# Shaping a minibinder against a BolA-like protein

An arginine projects from a helix of the target, a BolA-like protein, in a site that continues past an exposed valine and onto neighboring strands and loops. The binder is a 92-residue minibinder. Every structure here, like every effect on binding, is a computer prediction rather than a measurement.

Target: MPMEAHVIEAMIKEAYPDARVVIEDLRGDGDHYSALVVSEAFRGKTRVQQHQMVYGALQGRMGGELHALALQTATPDAAPDWAKA

Starting binder: MSMNASEVKKEARRIMVRQAKRHGLDSPRVLKRFEKMIASEDDFLEEIAEFLEKGKLSEDTFELFAINLYYIFYRDYYANGEDDEDFFFKLN

Modelled complex:
């Protein structure tokens, strides 16, 4: 069964409670997602490290239940205006 | 099984082209955009090569990074069309 967007968001927020997750189902099929994850936890981390942190929060579901993700990460001060809260 | 930065860039390009072919998007214009995108991601791809060498990243996770680059293109291509300037509105 495809992984729902709210489950993805919840898993990320469980690992990083301050995270803001903007997620879009690219095809409406529950298989192809775009996610922007904004968290202070990314400060001082490289982009590779930030992506690994998100993949770790998803607990190995990448490549199984979720195989297509357009992932972007930012600290709150580097996030685009539309993603700031 | 480490790849150096040049090999990582070639492999990322190969994976992105494979995905484009599966979607019928492998026109010369799109393939040229992949080259521009890979060039703009030089620091990211070099760090991936470093992490692979140090055993901090698996080949499976590398493939996820390469597929991620393709889906960044895919999302932007369908949202914005062929405007190269808007195509690269990344956060970094």

Binder helix 2 lies against target T46, R47 and V48, while helix 3 runs from target Y55 across the strands to L26 and R27. Each candidate carries binder mutations and is compared with the reference, the best design so far.

## E41D and R75F

E41D with R75F leaves predicted affinity about level. The shorter D41 keeps the salt bridge to target R47. F75 gives up hydrogen bonds to target S34 and Q72 but rests against L26, Y33, S34 and A70, perhaps an even trade.

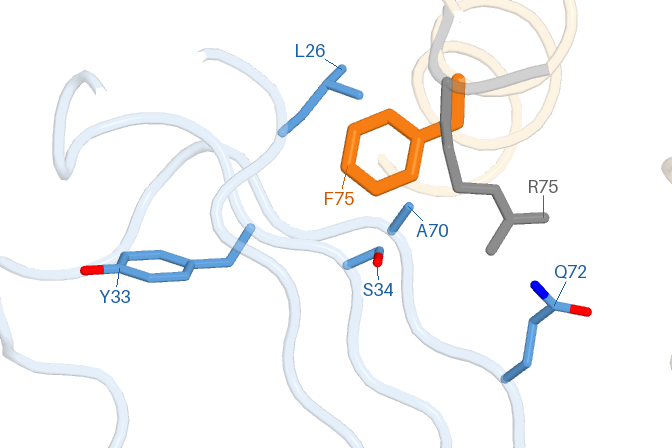
R75F near target L26, Y33, S34, A70 and Q72, with the old side chain gray, the new one orange and target residues blue. Each close-up shows one of several predicted models, with close polar atoms joined by dashes; the description keeps to bonds found in a majority of the models.

## N68K and L91H

Together, N68K and L91H are expected neither to help nor to hurt. K68 preserves the hydrogen bond to the target L71 backbone and adds one to H51, but brings positive charge near R47, which may cancel the gain. H91 loses the leucine's contact with target L36.

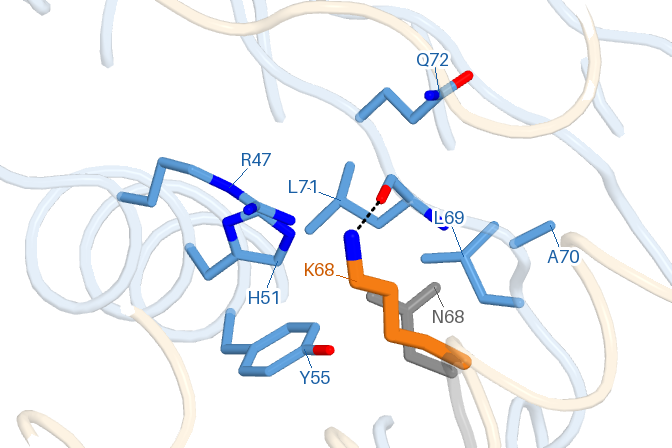
N68K beside target R47, H51, Y55 and L71.

## F65Y and R75A

The pairing of F65Y and R75A is predicted to diminish binding. Y65 hydrogen-bonds to the target V48 backbone but loses contact with Q52. A75 retains only target L26, shedding the bonds to S34 and Q72, although binder F88 now reaches S34. Either mutation could be responsible.

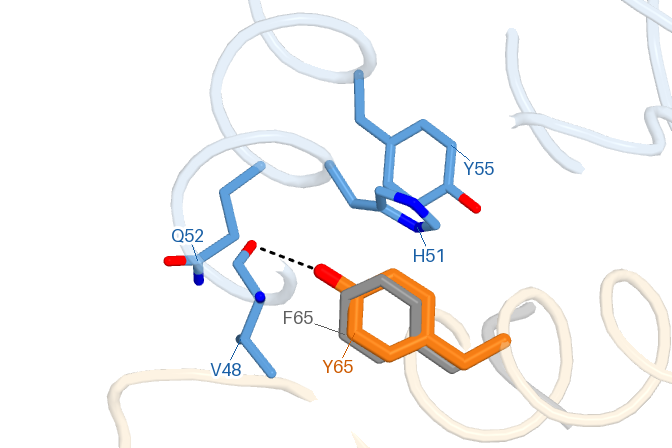
F65Y among target V48, H51, Q52 and Y55.

## L57Y and N68G

With L57Y and N68G, predicted affinity falls. Loop residue Y57 adds target V48 to its Q52 contact, while binder F65 loses V48. G68 only grazes target L69 and A70, and the hydrogen bond to L71 disappears. Glycine may also loosen helix 3.

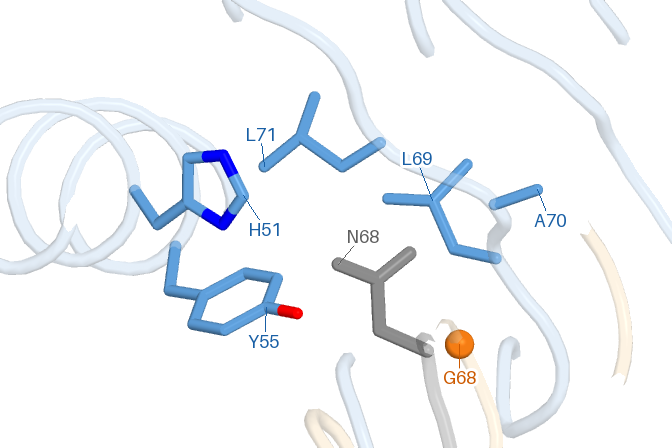
N68G facing target L69, A70 and L71.

## E47N and I67L

E47N plus I67L is expected to hurt binding severely. Binder E47 had hydrogen-bonded to target T46 and leaned on T46 and V48, while I67 merely brushed target H67. The candidate cannot be placed reliably, so losing the glutamate's grip is only a plausible cause.

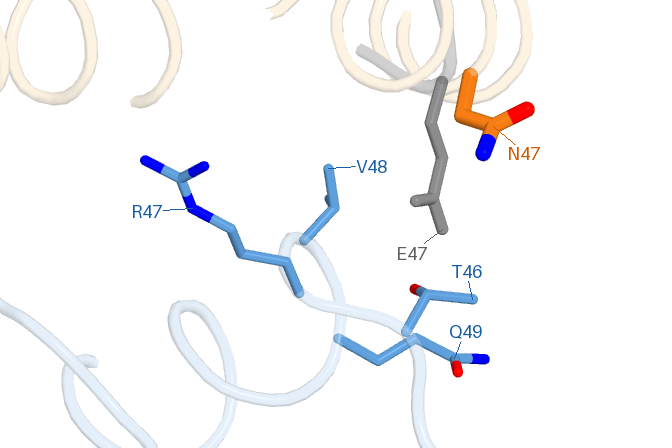
E47N near target T46 and V48, with the variant overlaid on the reference pose.

## I48E and R75Q

Predicted affinity falls steeply with I48E and R75Q, and the binder's placement becomes uncertain. I48 had sat at the edge of target V48, where a carboxylate would probably be unwelcome. Glutamine may also be too short to reproduce R75's bonds to target S34 and Q72.

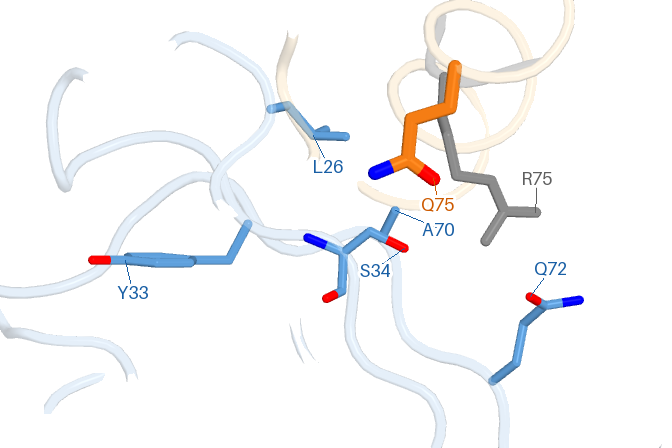
R75Q near target L26, S34 and Q72, with the variant superimposed on the reference pose.

## F44M and L91V

F44M and L91V make little difference to predicted binding. Methionine covers target R47 and V48 as phenylalanine did, suggesting that a flexible hydrophobic chain can serve here. V91 leaves target L36 and skims Q72 and P80. Binder I48 and R75 settle against target V48 and S34, respectively.

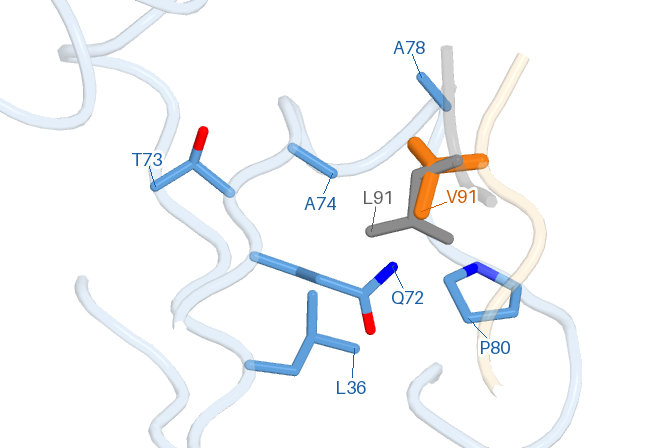
L91V with target L36, Q72 and P80.

## F51Y and L91Q

Predicted affinity holds steady under F51Y and L91Q. Y51 stays against target V48 and Q49, exchanging contact with Q52 for a hydrogen bond to Q49. Q91 finds no lasting partner, again suggesting that the tail contributes little.

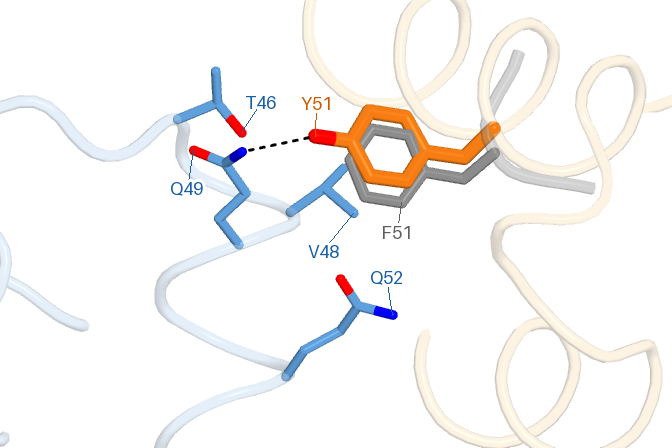
F51Y beside target V48, Q49 and Q52.

## F44Y and I72H

The combination of F44Y and I72H is predicted to boost binding. Y44 still covers target R47 and V48, and now meets H51 and hydrogen-bonds to it. H72 keeps target A70 and Q72 while bonding to the L71 backbone. Each adds a polar link without sacrificing packing, though their shares cannot be separated.

Nearby, binder I48 meets target V48, the L64 backbone bonds to target Y55, and Y71 reaches target L69, while L57 eases away from target Q52. This candidate becomes the reference.

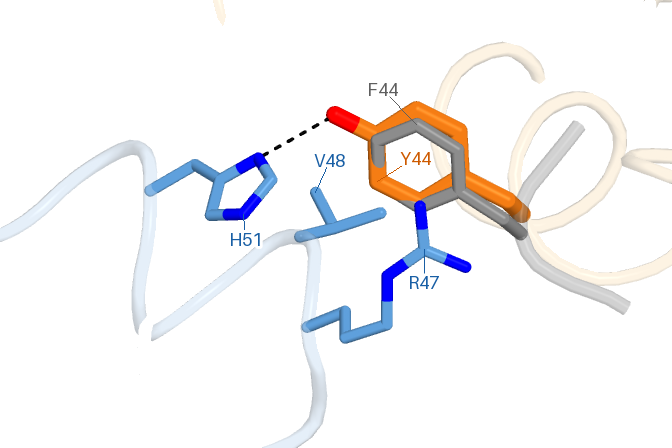
F44Y next to target R47, V48 and H51.

## L57F and Y71K

L57F and Y71K together are expected to hurt. F57 presses more closely on target V48 and Q52. K71 bonds to the target H67 backbone but abandons H32 and A68, and binder L64 loses its bond to target Y55. A long, charged chain may suit this largely nonpolar patch poorly, although both candidates with an aromatic at binder position 57 have also lost ground.

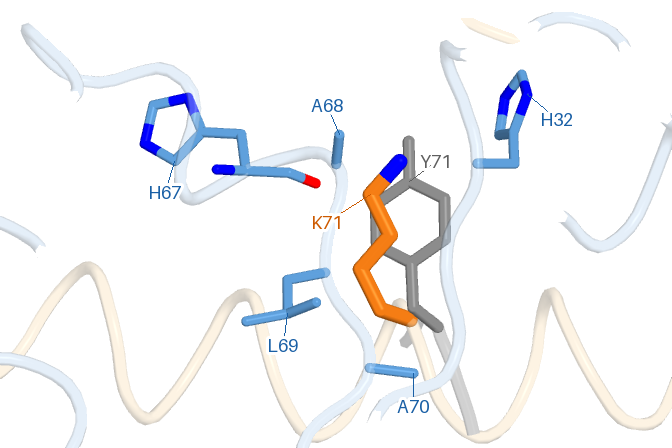
Y71K among target H32, H67, A68, L69 and A70.

## K32S and K90E

No clear shift in predicted affinity follows K32S and K90E. Neither position engages the target consistently, before or after. Binder Y71 slips off target L69 at no apparent cost.

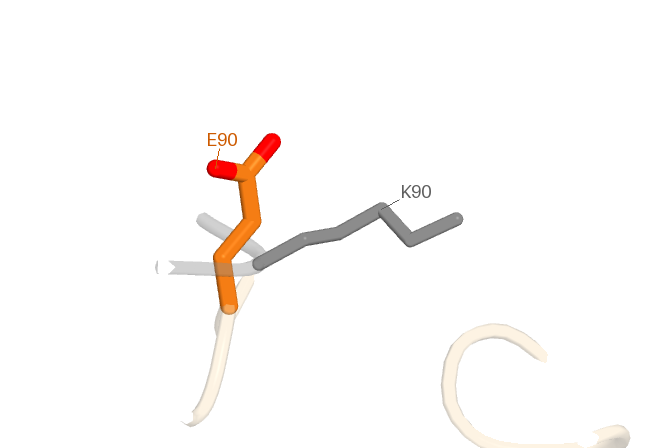
K90E, with no target residue close enough to draw.

## Y71A and Y78V

Predicted affinity rises with Y71A and Y78V. A71 gives up target H32 but keeps A68, L69 and A70, and V78 still touches target R27. Binder H23, I67 and Y74 gain contact with target H32, A68 and L26, respectively, although Y74 loses its hydrogen bond to R27. Removing bulk may let helix 3 seat more snugly. Both mutations pass into the new reference.

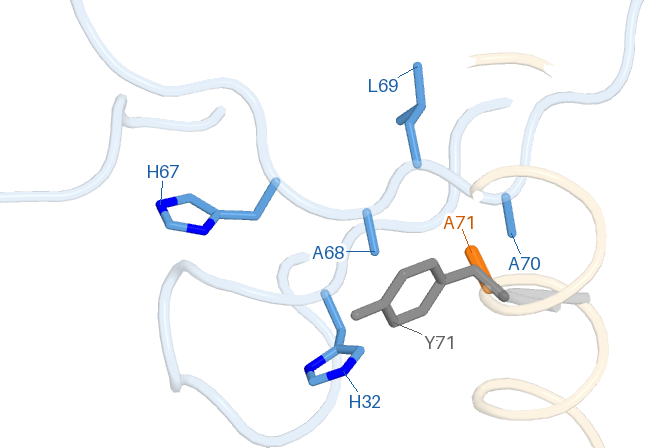
Y71A facing target H32, A68, L69 and A70.

## F51E and Y70R

F51E combined with Y70R is predicted to diminish binding sharply. E51 scarcely reaches target V48 and Q49, which the ring had covered. R70 bonds to the target H67 backbone, replacing tyrosine's hydrogen bond to H32 and its packing against H32 and A68. Binder H23, L64 and I67 also lose contacts. Swapping aromatic surface for charge probably weakens both ends of the interface.

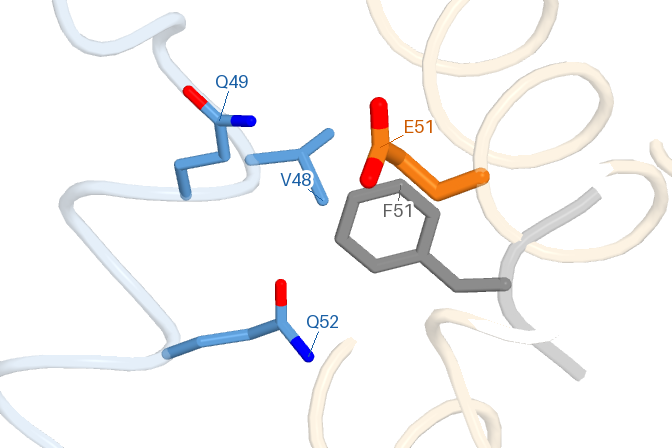
F51E near target V48, Q49 and Q52.

## E41D and K56L

E41D, now with K56L, is expected to hurt binding. D41 retains the salt bridge to target R47, and L56 retains the backbone hydrogen bond to target Q52, so the contacts offer no explanation. The earlier tolerance of E41D points tentatively to K56L, though the reference has since changed.

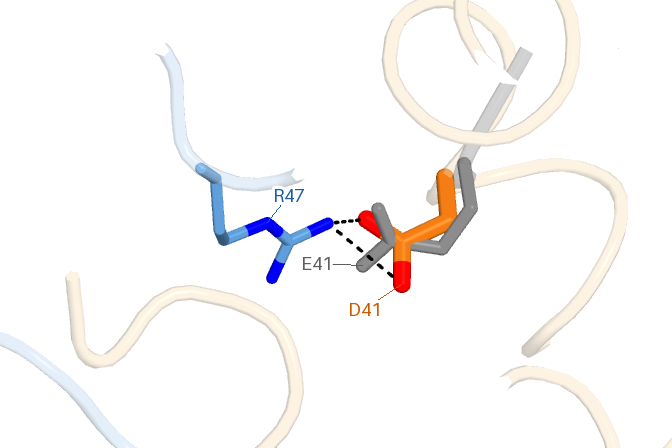
E41D beside target R47.

## F89L and L91F

F89L and L91F leave predicted binding essentially unchanged. Position 89 stays clear of stable contact, and F91 loses only the leucine's faint touch on target Q72.

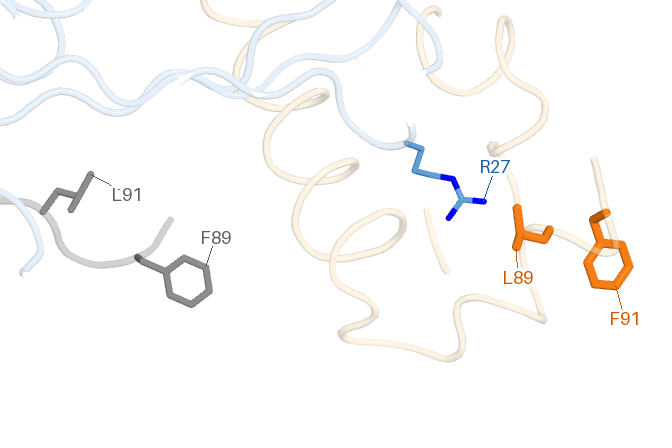
L91F and F89L with target R27, the old binder overlaid on the new pose.

## H72Y and F89L

For H72Y with F89L, predicted affinity stays about the same. Y72 keeps target A70 and the L71 backbone bond, and adds a hydrogen bond to R47. It loses target Q72, as does binder R75, perhaps offsetting that gain. L89 again has no regular partner.

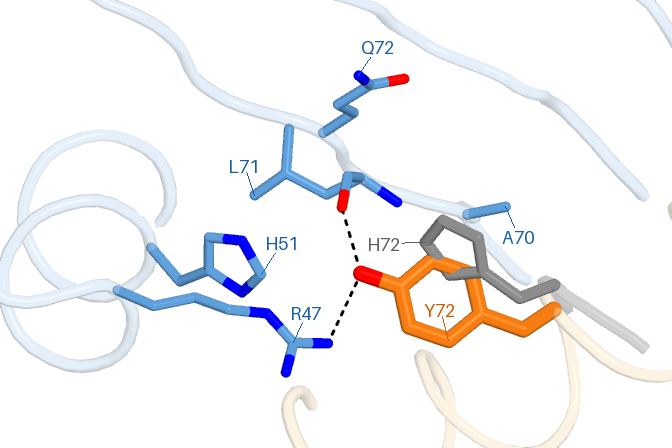
H72Y among target R47, H51, A70, L71 and Q72.

## The resulting design

The best design carries F44Y, Y71A, I72H and Y78V. Its predicted binding is far stronger than the starting binder's, and its interface is modelled with confidence.

Final binder: MSMNASEVKKEARRIMVRQAKRHGLDSPRVLKRFEKMIASEDDYLEEIAEFLEKGKLSEDTFELFAINLYAHFYRDYVANGEDDEDFFFKLN

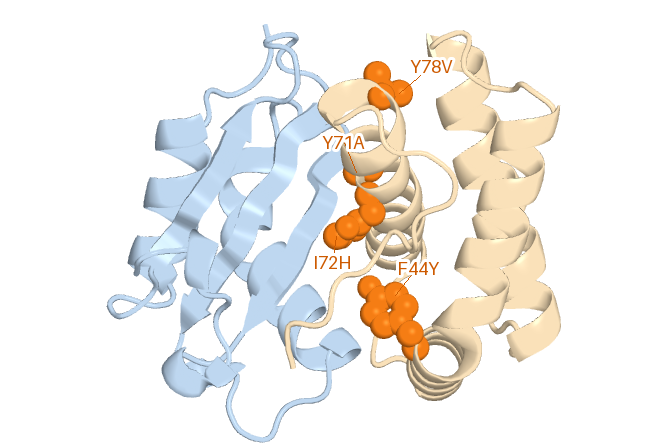
The whole final complex, with the target pale blue, the binder pale orange and the changed side chains as orange spheres.

## What this target wants

Because the mutations came in pairs, preferences at single positions are inferences. Around target V48, the predictions favor a hydrophobic cover from binder Y44, I48, F51 and F65, edged by polar links: an acid at 41 for target R47, E47 for target T46, and the Y44 hydroxyl for target H51. Binder L64 and K56 add backbone bonds to target Y55 and Q52.

Along the strands, they favor side chains at binder 68 and 72 that can hydrogen-bond to the target L71 backbone, such as asparagine or lysine at 68 and histidine or tyrosine at 72. They also favor Y70 against target H32, small residues at 71 and 78, and a large one at 75, arginine or phenylalanine, near target L26.

The predictions argue against charge at binder 48, 51, 70 or 71, glycine at 68, and shortening E47 or R75. They also counsel caution with Y65, L56 and aromatics at 57. Binder position 32 and tail positions 89 to 91 appear to offer little.